The target is a DUF3783 domain-containing protein from Bacillota: MNAKLIIYRKEKIQNYESLKQLCLLMNIEIILLNEQMTQNKVKDILNKKIKKTKKNNLEAAVVVFSNVASLQMDQILSKLKNNSTLCLKAVVTATNYNWTFEKLVLHLLEEYQKNK

The starting design is an 87-residue minibinder: MSEEELRRLIEEAKKRVFEELKDEVGKKYGISDEEIKEILERAGEKAEEFHHRHPVGADPEDYIYELVKNTFKEELAEVVRERKKKQ

Predicted starting complex, target first:
Amino acid sequence: MNAKLIIYRKEKIQNYESLKQLCLLMNIEIILLNEQMTQNKVKDILNKKIKKTKKNNLEAAVVVFSNVASLQMDQILSKLKNNSTLCLKAVVTATNYNWTFEKLVLHLLEEYQKNK
Amino acid sequence: MSEEELRRLIEEAKKRVFEELKDEVGKKYGISDEEIKEILERAGEKAEEFHHRHPVGADPEDYIYELVKNTFKEELAEVVRERKKKQ
């Protein structure tokens, strides 16, 4: 019950159904976000206190790991490796726990552009 | 991130995790400081290997710390499980 995976834009994840089955096997809860939820704080999303917010279409699929064991992350990341569209990945940290999801994604996009 | 910076962050993370958890782990499981350090060495090696396979975004210092801490907990759980089998 503690391990969670936040997924934004599941429709851009080719292996989503396989990923979903893997998370079910591993007892990892999937929390799906749409474009009207991106201004919720990460901590509120993880506690399922999600409010409908201003619509904001972020450019990428995003997968955020909360309290997921490294071996489980490895298996999940392997299923995301060959995704045809950009899929940003992050781990919940003490710092980003207090950010809005939008802020986290913009931060990840900046990192992606710097390392492109 | 350079290999030098990655190794520095892992060393700092190991120090943070040791200071944060040594008393709790020692009290709860009867594991010595030396054993905790050995587990942390393995955790650091696995964290470095994981980062090379899957560089995941977010704040590098915080991310490496969380990776080392979670890996330590996984290695610790294995040590504890193996000790129960030897009772």

The site spans a target helix bearing S70, M73, D74 and L77, a strand from K89 to V91, and nearby T93, T95 and E111. The binder meets it with helices 2 and 3 and the loop between them. All structures and binding outcomes here are computed estimates, not measurements. Each mutant is made from and compared with the template, the best design so far.

## Mutant 1

Should I expect R16K and T71V to leave binding intact, or change it?

Prediction: Change it, for the better, and this mutant becomes the template. Binder position 16, in helix 1, has no lasting target contact before or after. In helix 3, valine grazes target S70 just as threonine does. The contacts do not explain the gain.

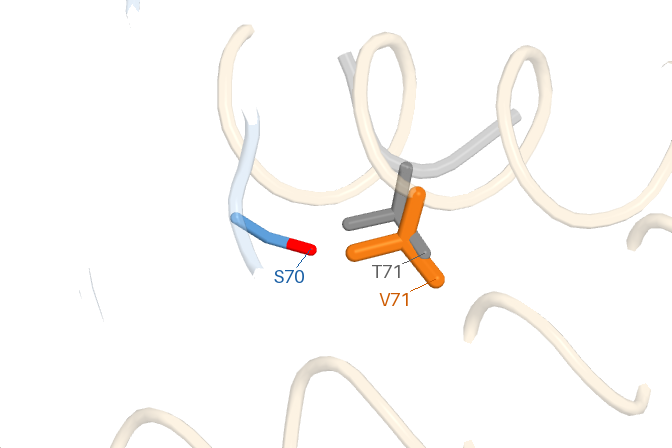
T71V beside target S70, with the old side chain gray, the new one orange and the target residue blue. Each close-up shows one of several predicted models, with close polar atoms joined by dashes; only those that persist from model to model count as bonds in the text.

## Mutant 2

Do V56I, D62Q and V71A make this binder stickier to the target?

Prediction: No, far less sticky. In the template, loop residue V56 rests against target K89 and A90, D62 hydrogen-bonds to target T95, and V71 brushes target S70. The mutant cannot be placed reliably, and no one substitution can be blamed.

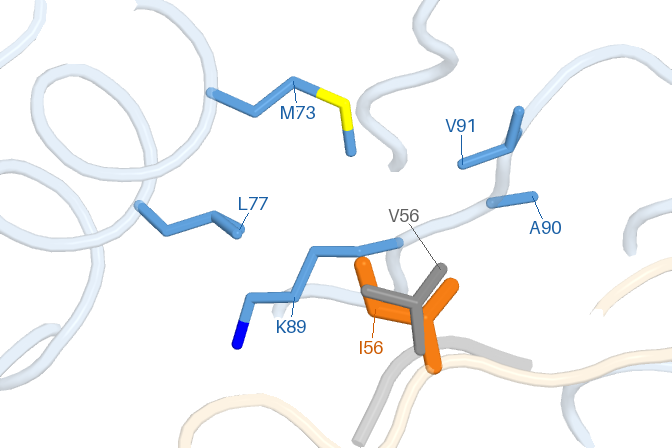
V56I with target L77, K89, A90 and V91.

## Mutant 3

Does the D62E mutant bind the target more tightly than the template?

Prediction: No; binding is weaker. In binder helix 3, D62 lies against target T93 and hydrogen-bonds to the backbone and side chain of target T95. Glutamate keeps the charge but reaches farther, which may fit poorly in this template, although the mutant's placement is too uncertain to tell.

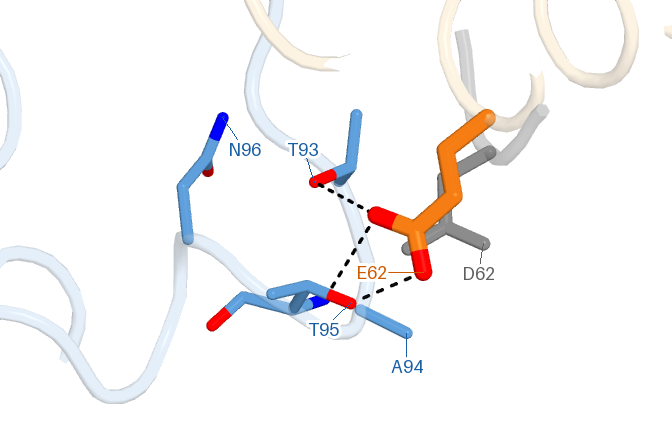
D62E with target T93, A94, T95 and N96.

## Mutant 4

Should I expect F50L and V71P to preserve binding, or change it?

Prediction: Change it, for the worse. F50, in binder helix 2, covers target S70, M73, D74 and L77, while V71 only skims target S70. No dependable bound arrangement emerges. Leucine may cover too little of that surface, proline may disrupt helix 3, or both.

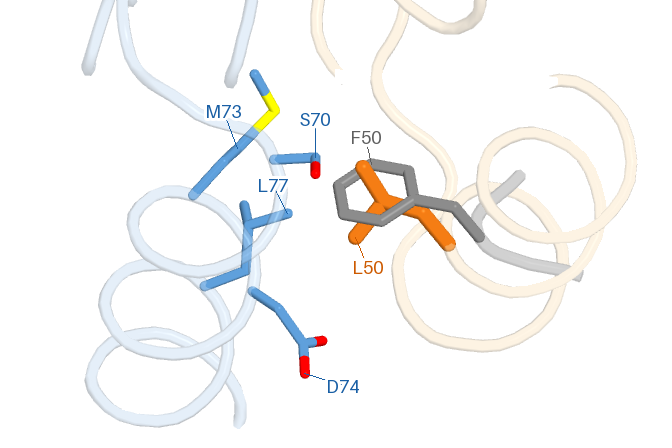
F50L with target S70, M73, D74 and L77.

## Mutant 5

Do P55E, N70A and E74D make the binder stickier?

Prediction: Yes, stickier, and all three enter the template. In binder helix 3, the shorter D74 keeps the hydrogen bonds to target S70 and also reaches the backbone of target L71, plausibly because a carboxylate suits the exposed amides at the start of a helix. Binder E55 and A70 touch the target only lightly. Binder E66 now leans on target T93, while H54 loses its packing against target D74, and D62 its bond to the backbone of target T95. The credit cannot be divided among the substitutions.

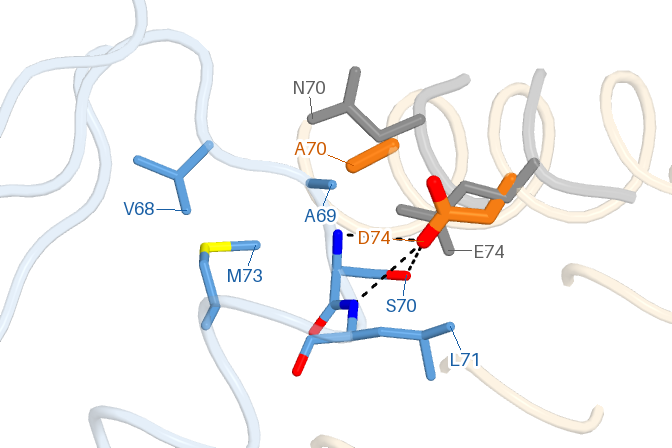
E74D and N70A with target V68, S70, L71 and M73.

## Mutant 6

Does the D59Q mutant bind more tightly than the template?

Prediction: No, binding is essentially unchanged, and the template keeps D59. This loop aspartate grazes target T95, W99, H107 and E111. Glutamine settles against target T95 and W99, and binder D62 gains a hydrogen bond to target T93, without evident benefit.

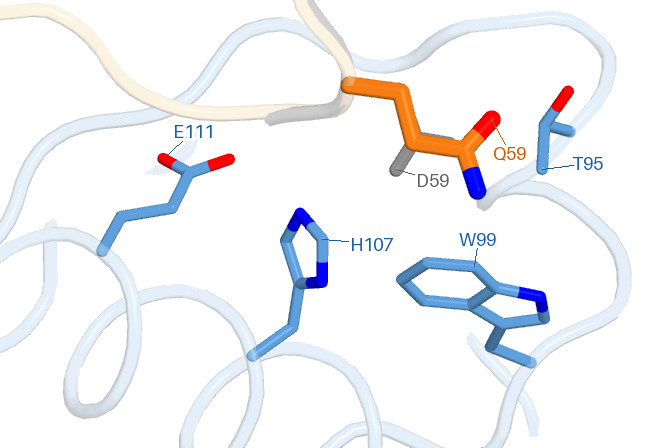
D59Q with target T95, W99, H107 and E111.

## Mutant 7

Should I expect D74T in the binder to leave binding intact, or change it?

Prediction: Change it, much for the worse. Threonine still hydrogen-bonds to the side chain of target S70 but loses the backbone of target S70 and L71. A short, neutral hydroxyl probably cannot replace the carboxylate, and closer contact between binder V71 and target S70 does not compensate.

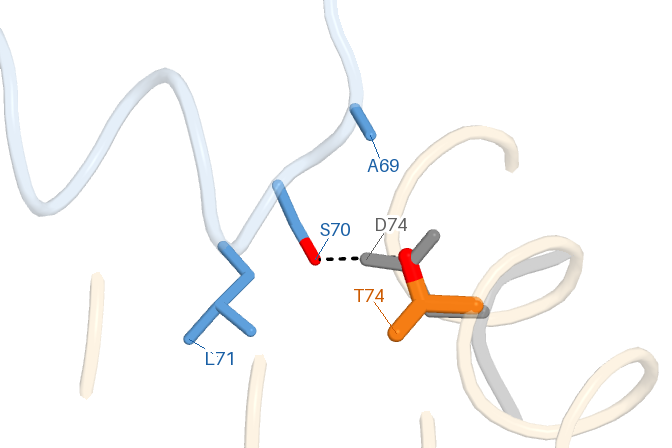
D74T with target A69, S70 and L71.

## Mutant 8

Does H54Y make this binder stickier to the target?

Prediction: No, less sticky. The loop histidine hydrogen-bonds to target D74 and rests on target L77. Tyrosine does both, and adds packing and a backbone hydrogen bond at target D74. The larger ring may carry a cost, but the contacts do not reveal one.

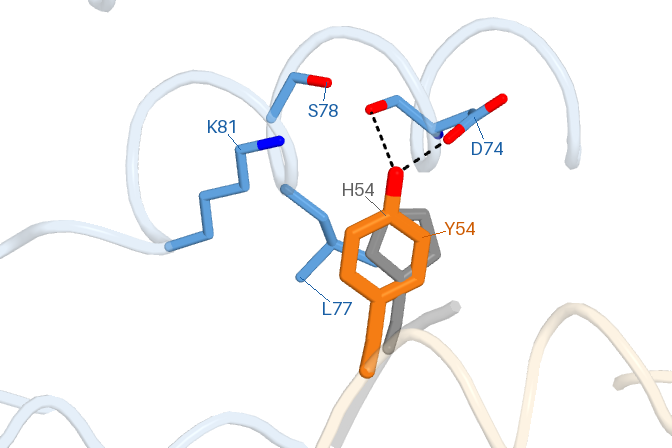
H54Y with target D74, L77, S78 and K81.

## Mutant 9

Does the A58G mutant hold the target more tightly than the template does?

Prediction: Yes, far more tightly, and it becomes the template. With either residue, this loop position hydrogen-bonds through its backbone to target E111. Binder V71 gains packing against target S70, while V56 loses it against target K89. Removing the methyl group may relieve crowding or allow a more favorable loop shape.

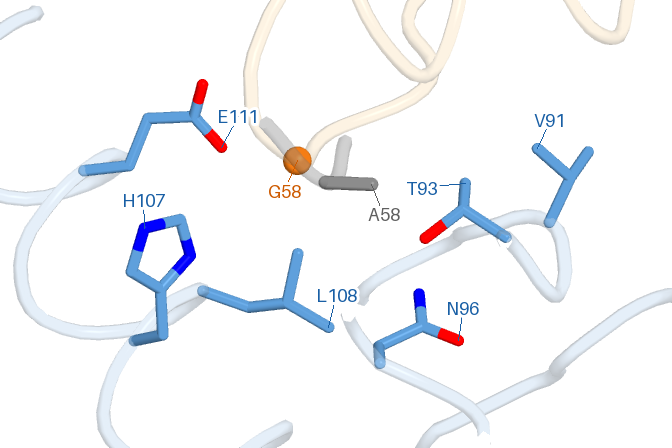
A58G with target V91, N96, L108 and E111.

## Mutant 10

Should I expect F50T to preserve binding, or change it?

Prediction: Change it, greatly for the worse. The template's phenylalanine lies across target M73, D74 and L77, whereas the mutant has no trustworthy placement. Small, polar threonine is probably a poor cover for this largely hydrophobic patch.

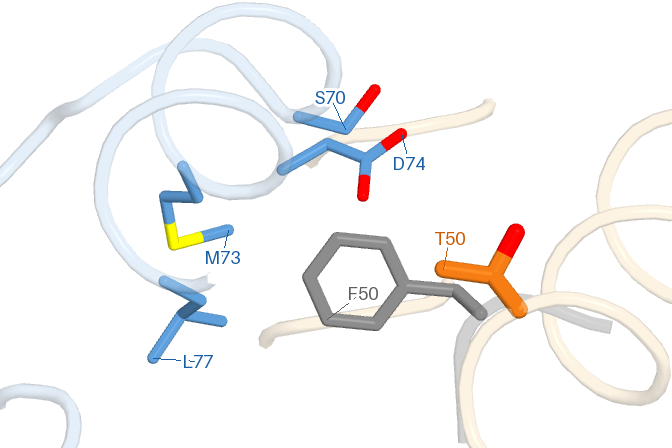
F50T laid onto the template's pose, with target S70, M73, D74 and L77.

## Mutant 11

Does E55Y make the binder stickier?

Prediction: No, about equally sticky, so E55 stays. The loop glutamate only brushes target K89, while tyrosine hydrogen-bonds to target E111. That bond may do little more than replace bonds to water.

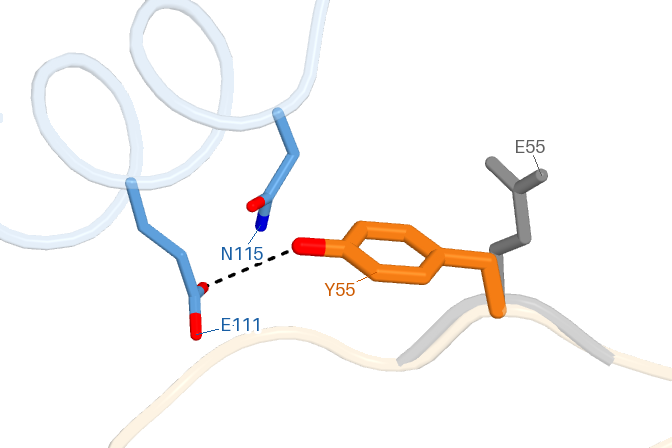
E55Y with target E111 and N115.

## Mutant 12

Does the R53L mutant bind more tightly than the template?

Prediction: No; binding is much weaker. R53, in binder helix 2, forms a salt bridge with target D74, and its backbone hydrogen-bonds to target K81. The mutant's position on the target is unresolved, but losing the positive charge is a likely cause.

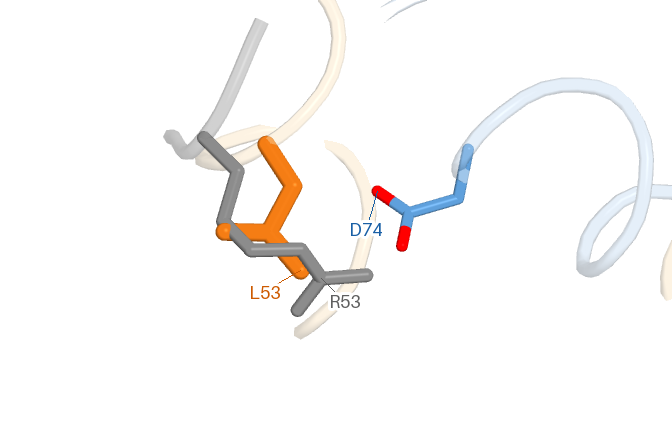
R53L with target D74.

## Mutant 13

Should I expect H54F, V56W and Y63A to leave binding intact, or change it?

Prediction: Change it, for the worse. The binder shifts, and F54 trades histidine's hydrogen bond to target D74 for broad packing that includes target F65, M73 and V91. W56 and A63 make only glancing contact, where V56 lies against target L77 and A90, and Y63 against target V91. Binder E55 gains a backbone bond to target K89, but R53, G57 and G58 lose theirs to the target. The new packing seems not to repay these losses.

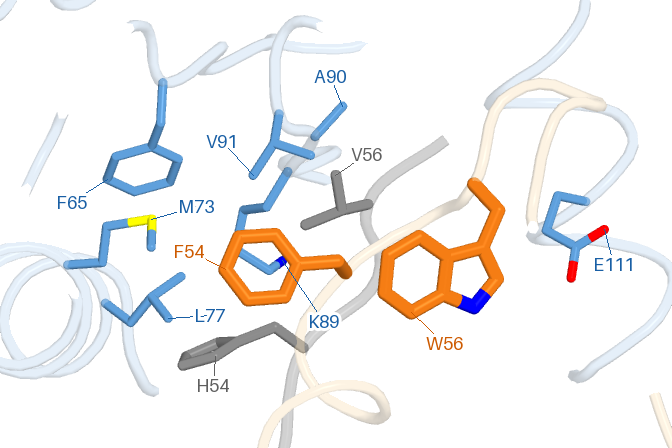
H54F and V56W, with the old binder laid onto the new pose, near target F65, M73, L77, V91 and E111.

## Mutant 14

Do G58S and D74E make this binder stickier to the target?

Prediction: No, much less sticky. S58 keeps the backbone bond to target E111 and adds a hydrogen bond to target N96. Binder E74 presses on target A69 and S70 but loses the backbone of target L71, and binder V71 loses its packing. Giving up glycine, lengthening the acid, or both could be responsible.

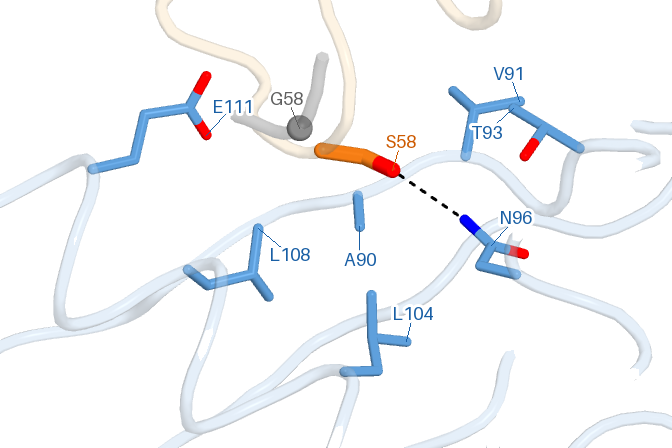
G58S with target V91, N96, L108 and E111.

## Mutant 15

Does the D62E mutant of the current template bind more tightly?

Prediction: Yes, it binds more tightly and becomes the template. Glutamate keeps the packing against target T93 and the hydrogen bond to target T95, and its extra reach appears to allow a hydrogen bond to T93 too. The same substitution fares worse in mutant 3, which lacks P55E, N70A, E74D and A58G, so its value seems to depend on the surrounding sequence.

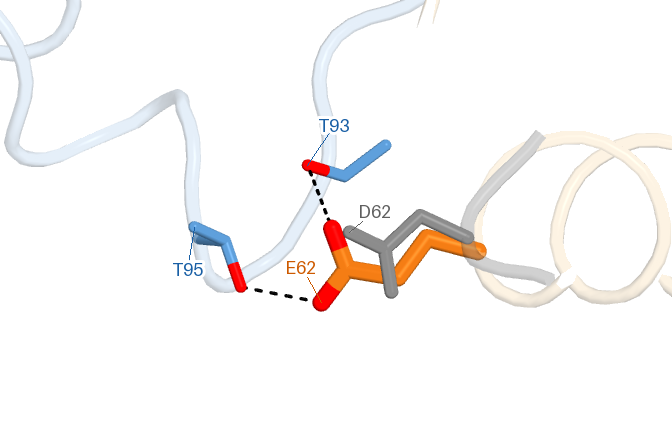
D62E with target T93 and T95.

## Mutant 16

Should I expect K16R, E62D and D74E to preserve binding, or change it?

Prediction: Change it, much for the worse. All three restore starting residues. Binder R16 makes no lasting contact, D62 gives up the hydrogen bond to target T93, and E74 loses the backbone of target L71. The two acids are the likelier causes, though their effects are not separated here.

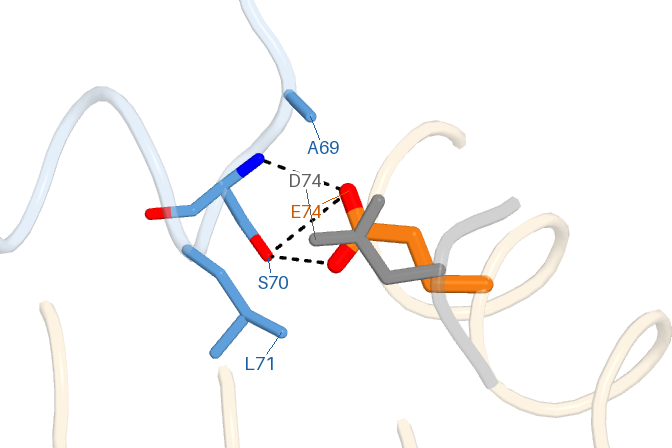
D74E with target A69, S70 and L71.

## Mutant 17

Does G58Y make the binder stickier?

Prediction: No, far less sticky. Tyrosine keeps the backbone bond to target E111 and adds packing against target W99, H107 and L108. Since alanine also fares much worse than glycine, small size or backbone freedom probably matters more here than added contact.

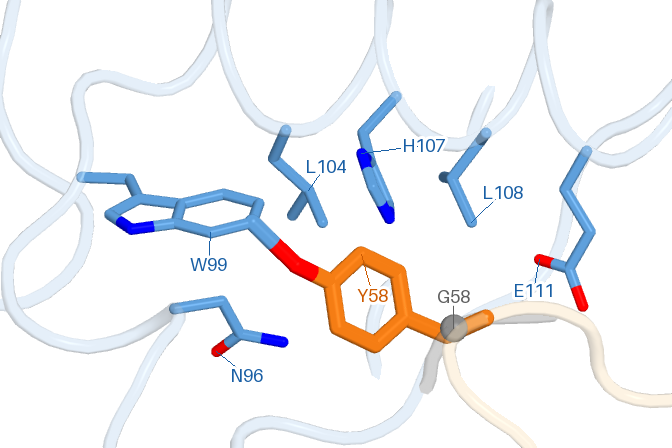
G58Y with target W99, H107, L108 and E111.

## Mutant 18

Does the mutant with R53Q, E66G and A70Y bind more tightly than the template?

Prediction: No; binding is far weaker. No reliable complex emerges, and each substitution could contribute. Glutamine cannot form the salt bridge to target D74, glycine removes a helix 3 side chain that rests on target V91 and T93, and tyrosine adds bulk where alanine skims target V68, S70 and M73.

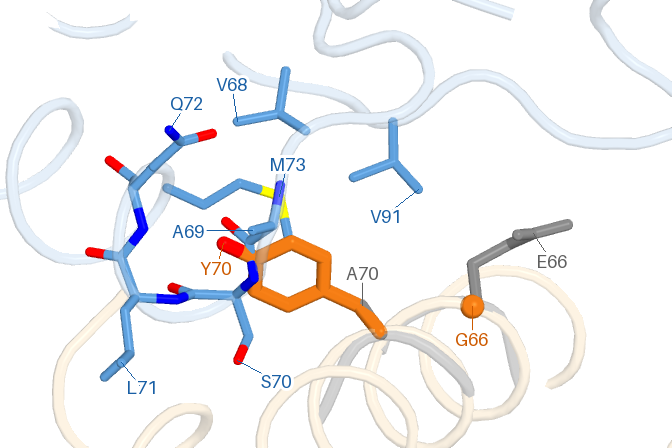
A70Y and E66G laid onto the template's pose, with target V68, S70, M73 and V91.

## The best design

The best design is mutant 15, which carries R16K, P55E, A58G, D62E, N70A, T71V and E74D. Its interface is modelled with confidence, and it is predicted to bind far better than the starting design.

Its sequence is: MSEEELRRLIEEAKKKVFEELKDEVGKKYGISDEEIKEILERAGEKAEEFHHRHEVGGDPEEYIYELVKAVFKDELAEVVRERKKKQ

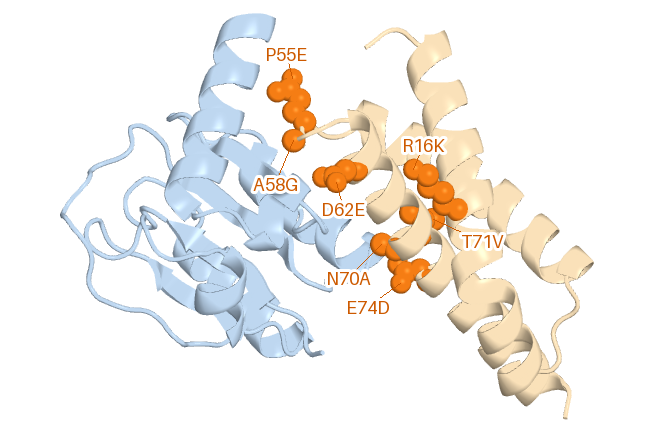
The whole final complex, with the target pale blue, the binder pale orange and side chains that differ from the start as orange spheres.

## What does this target want from a binder?

Along the target helix, the predictions favor a large hydrophobic ring at binder position 50 over target M73 and L77, with arginine at 53 and histidine at 54 engaging target D74. At the start of that helix, they favor aspartate at binder position 74, bonded to the backbone of target S70 and L71.

In the binder loop, they favor glycine at 58, with the backbones of G57 and G58 bonding to target K89 and E111, respectively. Binder V56, Y63 and E66 cover the target strand, though none is tested alone. Glutamate at binder position 62 suits target T93 and T95, but only in the later template, while positions 55 and 59 each tolerate a change.

The predictions argue against shrinking binder F50, removing the charge at 53 or 74, and placing tyrosine at 54 or 58, even where the larger residue makes more contact.